Interviewer: What is the target?

Designer: It is a cyanobacterial hydrolase of the HAD superfamily, subfamily IA, variant 3, possibly a single domain of the protein. The binder is a nanobody.

Interviewer: The target sequence is: MGKNRFKLVIFDCDGVLVDSEPIINRIFAETLTEAGFPITHAEVTQKFIGKSLKTCLEIIEASYKKPLPKNFVELCKEREIAPLQQELQPVSGITEILEQITLPKCVASNSSHRHIQMVLKLTGLLDKFDGKLYSANDVSRPKPFPDVYLYAAEQMNTNPEDCAVIEDSVPGVQAAYAAGMTVFGYAHQSDRTALAEVGAKIVFNDMRQLAQLL

The starting nanobody is: QVQLQESGGGLVQAGGSLKLSCTASGLLGRFPIMGWFRQIARKKREFVASIFIKNNSVNYLDSVKGRFIISRDDAKNTLYLQMNSLKPEDTAVYYCAAVGWKSQGKRKKVRDYWGQGTQVTVSS

Here is the predicted structure of the unmutated complex.
């Protein structure tokens, strides 16, 4: 055990704990098509990988030269609930690794508390964190600023340099790096080079390897 | 210590342009991340743009992407925000922000730095 020097492990949520993106992208495509903006699930996945929802909406409105319905985002979120309840899966290997990690752990996400709690409950992961869930909605600046990671470390009474962060996104790695934390980039579907370039110390593609890295 | 000072705000007609500057006293080029935020009256500050020191990657609020350009000049210790095609909804106080590391004993502490703000008003 002389290899484990961290005192806290901080997990991002979507893409690290729960595999929500395929479901969200499918609902987005279906809802766009019903609103008169024909697009397939495959096209949404290919065209909008790595982009925010708002950027995707702007591209769509520009492409079709017409506005989306005023309540489009709210409608998407309402329609996601049942498919998430029925289809959402944990990220491959995460359940096993959370059983193996003996360090204190918590969640830090750009998503709302409601979203974090819902997706962790649906995947059976909520109880693994003992209510230690932190949202960018509790802080002034979202990722890529370090605020949510610094807040999590403060709440867990741990110095940033003793924290390990598990992230799958460029903004998330940037945030953890700016917080002075060690970042492990999970690159199952992401570009390994992109995560390393913004400060991931190690990039890995199999969540089951995480216990050996800590 | 490090101080950030914004300039370049003012009144402009819709469709016009402004360039904001944020000048630092001290070691500006050592901030892992810098950016611009704005505050519309009675609302929380919202993120506008950021630049990351390691590779100069940038991120933008979606509503300003393609219209605003963040950049920096390390020789002048200055962060810029070029704002084009301005809209009335861009009216706000714009703040420069930076995150730095400062040693405290054997540990690093993360420090926030904010400017005083500069008013941008876009008339229709």
């Amino acid at each position: 055990m002389g290899k484990n020097r961290f005192k806290l492990v901080i997990f991002d949520c979507d893409g690290v704990l729960v595999d929500s993106e395929p479901i969200i992208n499918r609902i987005f495509a279906e809802t766009l098509t019903e609103a008169g903006f024909p697009i397939t699930h495959a096209e949404v996945t290919q065209k909008f990988i790595g982009k925010s929802l708002k950027t995707c909406l702007e591209i769509i409105e520009a492409s079709y030269k017409k506005p989306l319905p005023k309540n489009f985002v709210e409608l998407c979120k309402e329609r996601e609930i049942a498919p998430l309840q029925q289809e959402l899966q944990p990220v491959s290997g995460i359940t096993e690794i959370l059983e193996q990690i003996t360090l204190p752990k918590c969640v830090a996400s750009n998503s709302s508390h409601r979203h974090i709690q819902m997706v962790l409950k649906l995947t059976g992961l909520l109880d693994k964190f003992d209510g230690k869930l932190y949202s960018a909605n509790d802080v002034s600046r979202p990722k890529p600023f370090p605020d949510v990671y610094l807040y999590a470390a403060e709440q867990m009474n741990t110095n940033p340099e003793d924290c390990a962060v598990i992230e799958d996104s460029v903004p998330g790695v940037q945030a953890a790096y700016a917080a002075g934390m060690t970042v492990f980039g999970y690159a199952h579907q992401s570009d390994r080079t992109a995560l390393a370039e913004v400060g991931a110390k190690i990039v890995f593609n199999d969540m089951r390897q995480l216990a050996q890295l800590l | 210590q490090v101080q950030l000072q914004e300039s370049g705000g003012g009144l402009v007609q819709a469709g016009g342009s402004l360039k904001l500057s944020c000048t630092a006293s001290g070691l500006l080029g050592r901030f892992p991340i810098m950016g611009w935020f704005r505050q519309i009256a009675r609302k929380k500050r919202e993120f506008v743009a950021s630049i990351f020191i390691k590779n100069n990657s940038v991120n933008y609020l979606d509503s300003v992407k393609g219209r605003f350009i963040i950049s920096r000049d390390d020789a002048k210790n200055t962060l810029y925000l070029q704002m084009n095609s301005l809209k009335p909804e861009d009216t706000a106080v714009y703040y420069c922000a930076a995150v730095g590391w400062k040693s405290q004993g054997k540990r690093k502490k993360v420090r926030d730095y904010w400017g005083q703000g500069t008013q941008v008003t876009v008339s229709s």

Where do they meet?

Designer: Mainly at the target's loop from R141 to F145 and the helix bearing Q174, Y177 and A178, with E161 and V198 nearby. Numbering runs sequentially along each chain, without an antibody scheme. All structures and outcomes here are computed, and none has been tested experimentally.

Interviewer: What does K54R, in the nanobody's CDR2, do?

Designer: Predicted affinity is essentially unchanged. Lysine rests against the target's Y177, V198 and G199. Arginine keeps those contacts and adds a hydrogen bond to the backbone of target E197, with no evident benefit. The starting design remains the current lead.

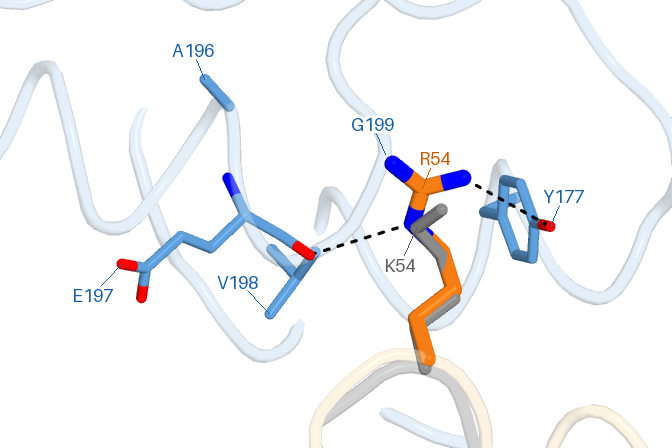
K54R near target Y177 and E197 to G199, with the old side chain gray, the new one orange and target residues blue. Each close-up shows one of several predicted models, with close polar atoms joined by dashes; the text goes by what most predictions agree on, which may be fewer bonds.

Interviewer: And V110N, in CDR3?

Designer: Predicted affinity falls. Valine touches the target's L150 and A179, while asparagine keeps only L150. The nanobody's R107 also loses its salt bridges to target E161 and D162. A polar amide probably suits this nonpolar patch poorly, so valine stays.

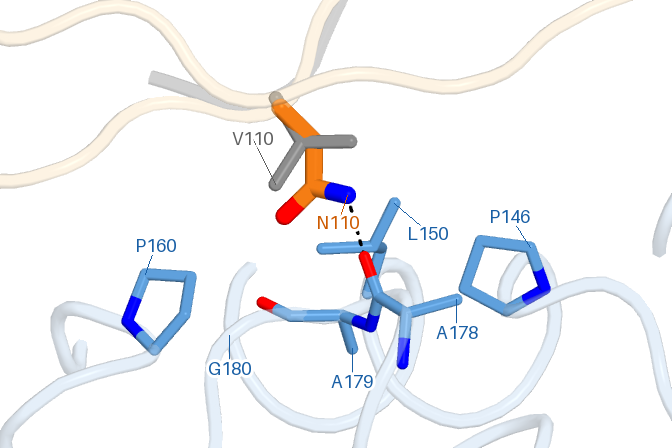
V110N with target P146, L150, P160 and A178 to G180.

Interviewer: What about R107Y, in the same loop?

Designer: It makes little difference to predicted affinity. Tyrosine keeps arginine's contact with target N159 but gives up the salt bridges to E161 and D162. Elsewhere, the nanobody's I33 gains target A178, while its P32 and W101 lose Y177. The salt bridges appear dispensable, but the variant offers no gain and is set aside.

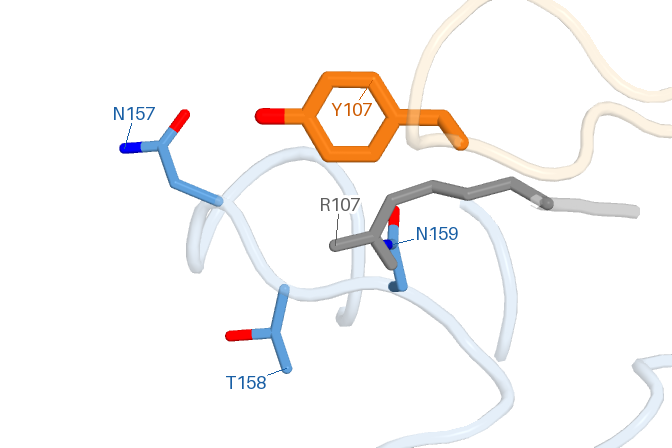
R107Y beside target N157, T158 and N159, with the old binder laid onto the new pose.

Interviewer: How does D112S, late in CDR3, fare?

Designer: Predicted affinity rises. Aspartate forms a salt bridge with the target's R141, but also lies near its negatively charged D147. Serine hydrogen bonds to R141 without that charge conflict, which may explain the gain. The nanobody's A97 also comes against target F145, while its S50 leaves F145 and its D62 loses a hydrogen bond to target T55. This variant becomes the current lead.

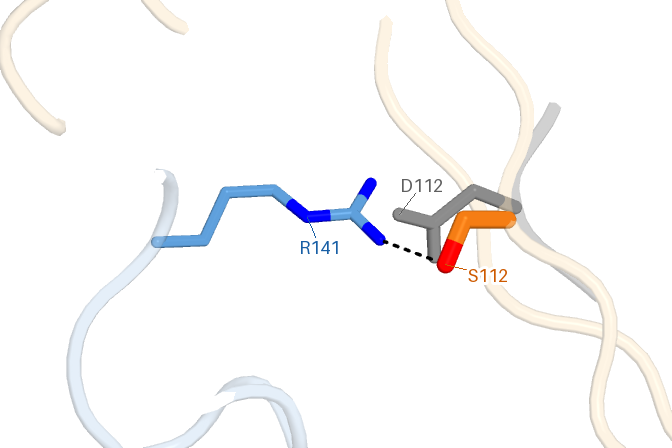
D112S next to target R141.

Interviewer: Does K54R behave differently with S112 in place?

Designer: No, predicted affinity again holds steady. Arginine matches lysine's contacts with target Y177, V198 and G199 and makes the same extra bond to the E197 backbone. The two long, positive side chains seem interchangeable here, and lysine stays.

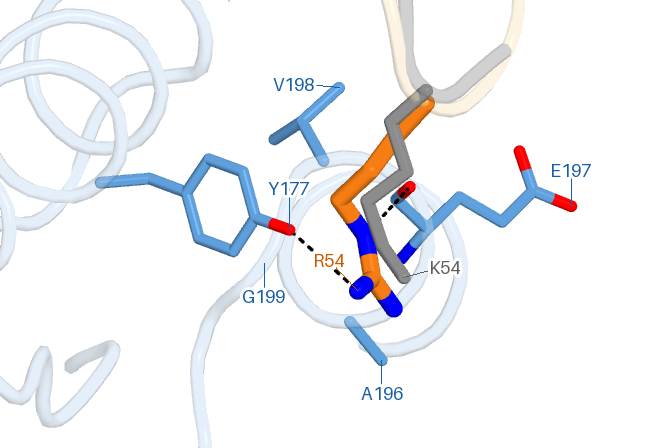
K54R with target Y177 and A196 to G199.

Interviewer: What comes of P32V, in CDR1?

Designer: It raises predicted affinity. In the current lead, proline touches only the target's A178, whereas valine reaches Y177 too. A branched nonpolar side chain plausibly fits this helix face better, and replacing proline may let the loop adjust.

Other nanobody residues respond: K44 hydrogen bonds to the backbone of target N137, F47 meets P142 and W101 meets G180, while K54 loses Y177, V198 and G199. The gain may therefore be spread across the interface. The current lead is now D112S+P32V.

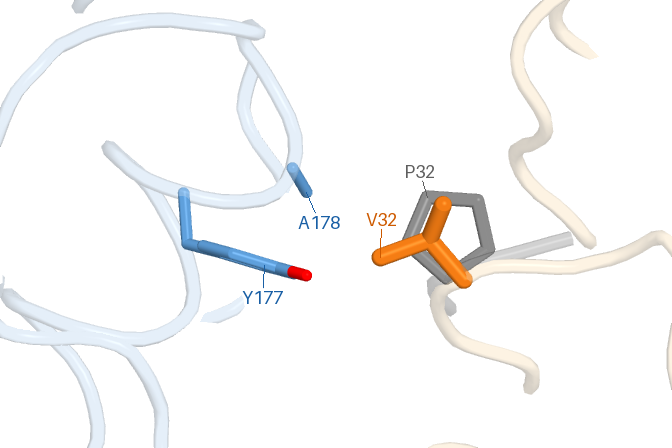
P32V beside target Y177 and A178.

Interviewer: And Q104E, in CDR3?

Designer: Predicted affinity stays about level. Neither glutamine nor glutamate makes lasting contact with the target, so the added charge has no obvious partner to attract or repel. Glutamine is kept.

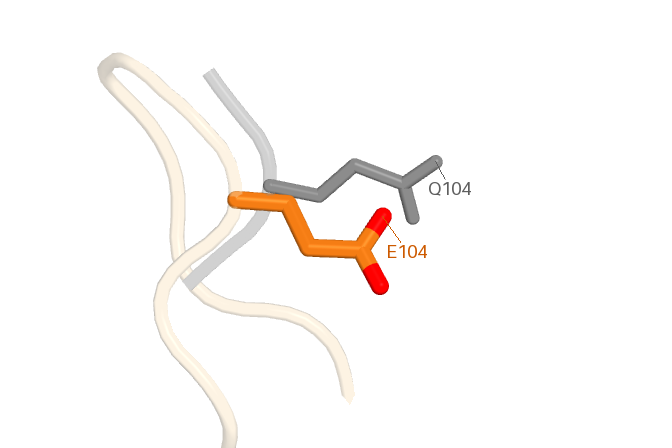
Q104E, with no target residue close enough to be drawn.

Interviewer: What happens with A97I, at the base of CDR3?

Designer: Here predicted affinity falls. Alanine sits against target F145, and isoleucine touches both F145 and R141. The nanobody's S50 regains F145, but its K44 loses the bond to the N137 backbone. The extra bulk may disturb how the target's loop seats, and the substitution is dropped.

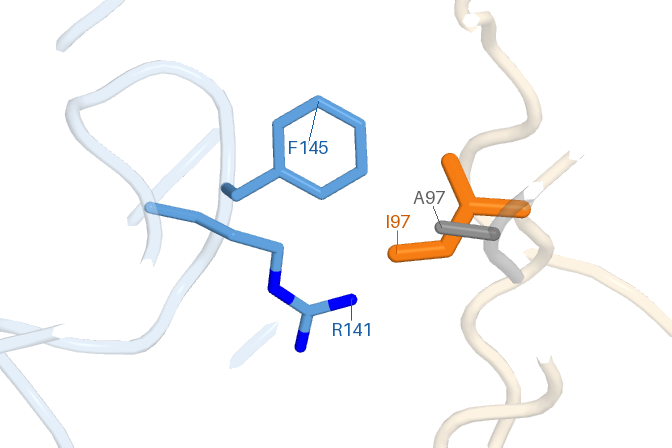
A97I with target R141 and F145.

Interviewer: And A97W at that position?

Designer: Predicted affinity falls sharply. Alanine's contact with target F145 gives way to a complex that cannot be modelled reliably, so tryptophan's contacts are unknown. Together with isoleucine, this suggests there is room only for a small side chain. Alanine stays.

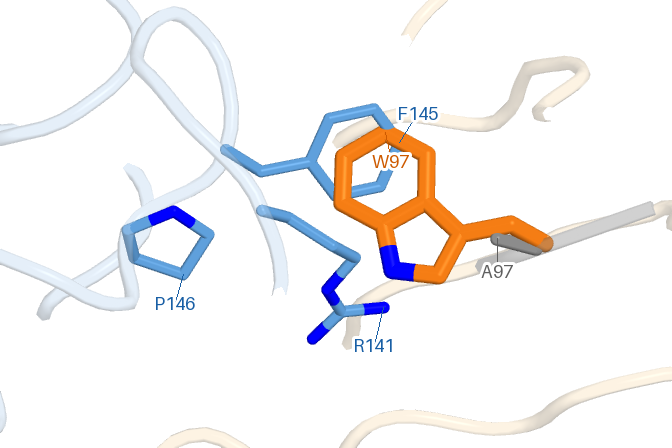
A97W near target R141, F145 and P146, with the variant laid onto the earlier design's pose.

Interviewer: What is the effect of S50L, in CDR2?

Designer: There is a large fall in predicted affinity. Serine only grazes the target's P144 and F145, and with leucine no dependable binding arrangement emerges. Leucine may crowd space that the target's loop needs, though no contacts are available to confirm that. Serine is retained.

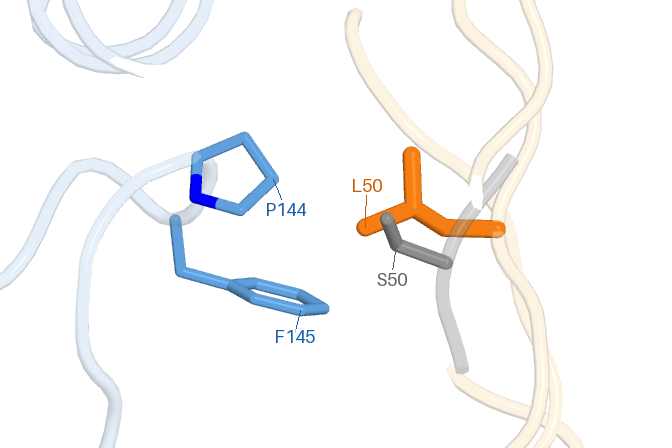
S50L with target P144 and F145.

Interviewer: What about S112G, back in CDR3?

Designer: Predicted affinity hardly moves. Glycine gives up serine's hydrogen bond and just brushes target R141. Meanwhile the nanobody's F37 gains target P142, and its K54 regains Y177 and V198. Since glycine does as well as serine, the earlier gain probably owes more to removing aspartate's charge than to serine's bond. The current lead keeps serine.

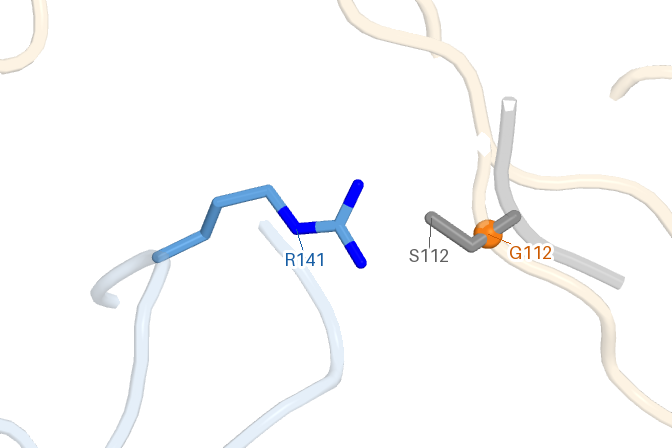
S112G beside target R141.

Interviewer: How does I33L, in CDR1, compare?

Designer: The two are about equal in predicted affinity. Isoleucine and leucine both lie against the target's P144 and F145, so these rings seem to accept either branching pattern in a nonpolar side chain of this size. Isoleucine stays.

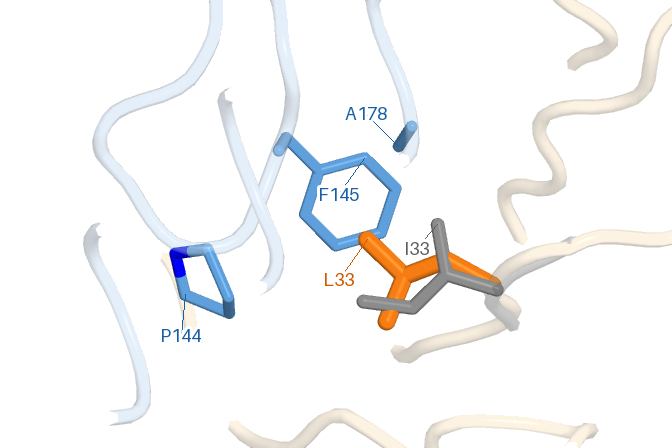
I33L with target P144, F145 and A178.

Interviewer: And F52V, in CDR2?

Designer: Predicted affinity falls steeply. Phenylalanine spans the target's Q174, Y177 and V198. Valine touches Y177 and A178 instead, and the nanobody shifts on the target. Its V32 loses Y177, I33 trades P144 for P146, and K44 loses its bond to N137. New contacts from its N55 to Y177 and S57 to V198 do not compensate. The broad ring probably holds the nanobody in register, and it is kept.

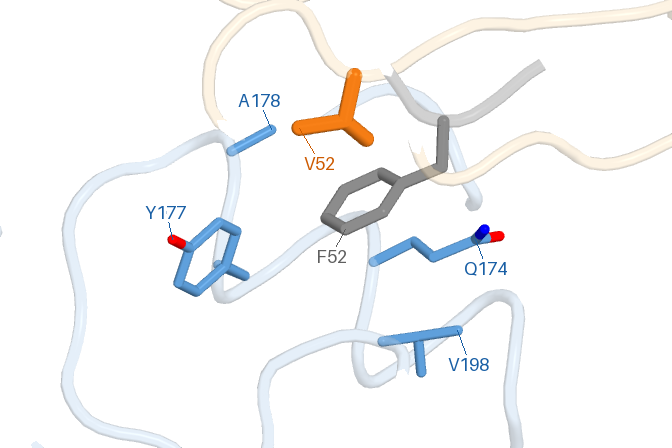
F52V among target Q174, Y177, A178 and V198.

Interviewer: What does V110I do in CDR3?

Designer: It leaves predicted affinity much the same. Isoleucine keeps valine's contacts with target L150 and A179 and adds P160. The nanobody's W101 moves its hydrogen bond from the backbone of target A178 to that of Y177 while still touching A178, and its K108 reaches G180. Set beside asparagine, this suggests that nonpolar character matters more than the extra carbon. Valine remains.

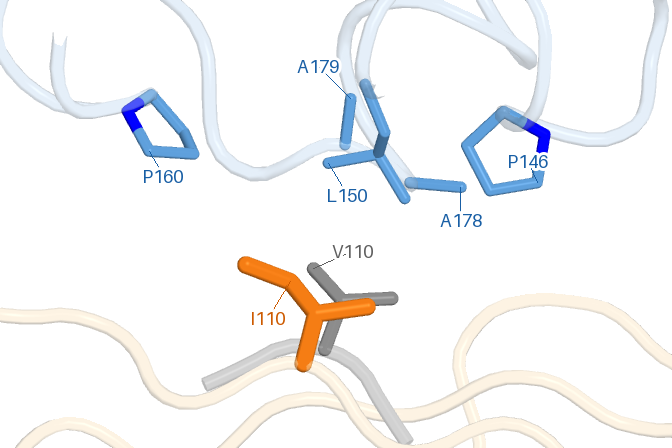
V110I with target P146, L150, P160, A178 and A179.

Interviewer: What follows from W101F, also in CDR3?

Designer: No real change in predicted affinity. Tryptophan touches target Y177 and G180 and hydrogen bonds to the A178 backbone. Phenylalanine cannot donate that bond, but rests on A178 and G180. The nanobody's D62 and K65 also pick up contacts with the target's K54 and T55, respectively. A ring without the bond seems sufficient, though the current lead keeps tryptophan.

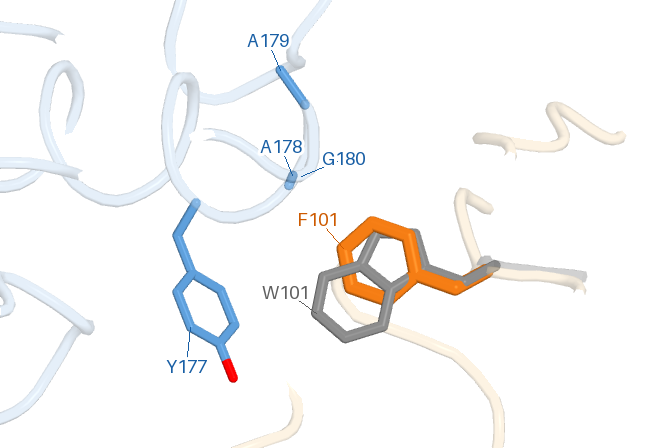
W101F beside target Y177 to G180.

Interviewer: And R107K, further along that loop?

Designer: Predicted affinity is about the same. In the current lead, arginine lies against target E161 and forms a salt bridge with it, whereas lysine only skims N159 and E161. As with tyrosine, losing the bridge costs little, perhaps because water competes for these charges. Arginine stays.

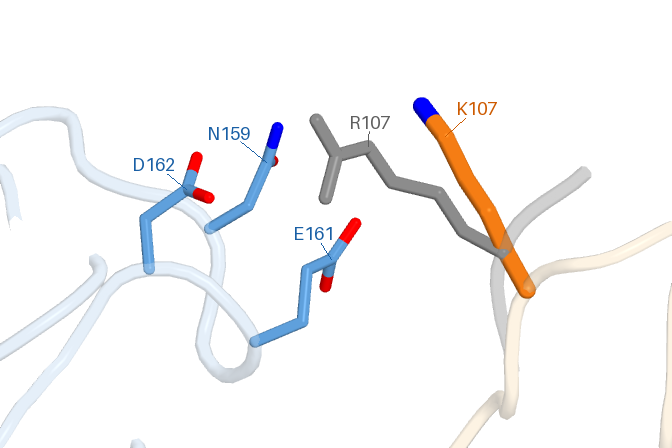
R107K with target N159, E161 and D162.

Interviewer: How does N55W, in CDR2, turn out?

Designer: Predicted affinity falls by a wide margin. Asparagine scarcely reaches the target's E197 and V198. Tryptophan covers both, along with Y177 and G199, and hydrogen bonds to the E197 backbone. The nanobody's W101 gains target A178, but its F52 loses V198. Tryptophan may be competing with F52, although the contacts alone do not explain so large a fall. Asparagine is kept.

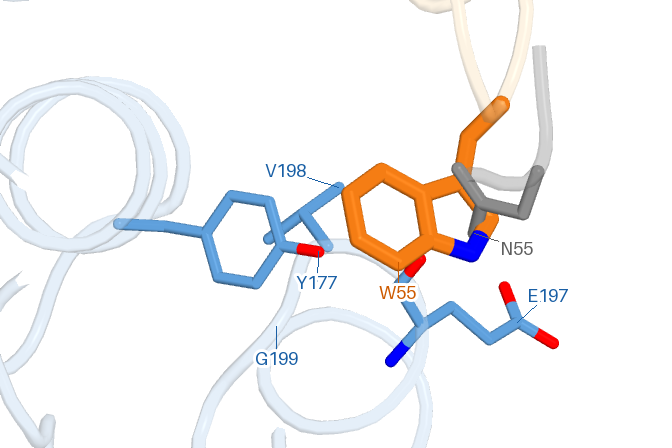
N55W with target Y177, E197, V198 and G199.

Interviewer: Which design comes out best overall?

Designer: D112S+P32V, whose predicted affinity is far above that of the start and whose interface is modelled with confidence. Its sequence is: QVQLQESGGGLVQAGGSLKLSCTASGLLGRFVIMGWFRQIARKKREFVASIFIKNNSVNYLDSVKGRFIISRDDAKNTLYLQMNSLKPEDTAVYYCAAVGWKSQGKRKKVRSYWGQGTQVTVSS

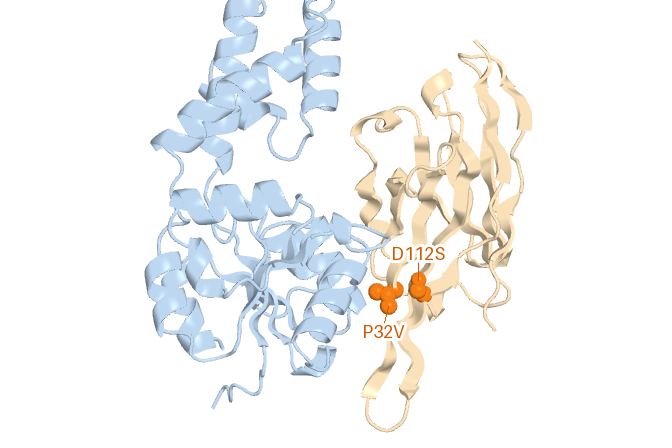
The final complex, with the target pale blue, the nanobody pale orange and the side chains changed by P32V and D112S as orange spheres.

Interviewer: So what does this target want from a binder?

Designer: The predictions favor a close, largely nonpolar fit on two surfaces. The target's loop around F145 is cradled by the nanobody's I33, F37, F47, A97 and V99. Leucine also serves at 33, but 97 and 50 do best left small. The target's helix face at Q174, Y177 and A178 favors an aromatic ring at nanobody position 52, valine over proline at 32, and tryptophan or phenylalanine at 101. The nanobody's S57 and N59 hydrogen bond to Q174, though their importance is untested.

At nanobody position 110, the predictions favor valine or isoleucine against target L150 and A179. At 112, near target R141 and D147, they favor a small, uncharged residue. Nanobody positions 54, 104 and 107 tolerate the substitutions tried.

The things to avoid are bulk at 50, 55 and 97, shrinking F52, a polar amide at 110 and a negative charge at 112. On this target, extra contacts alone do not reliably raise predicted affinity.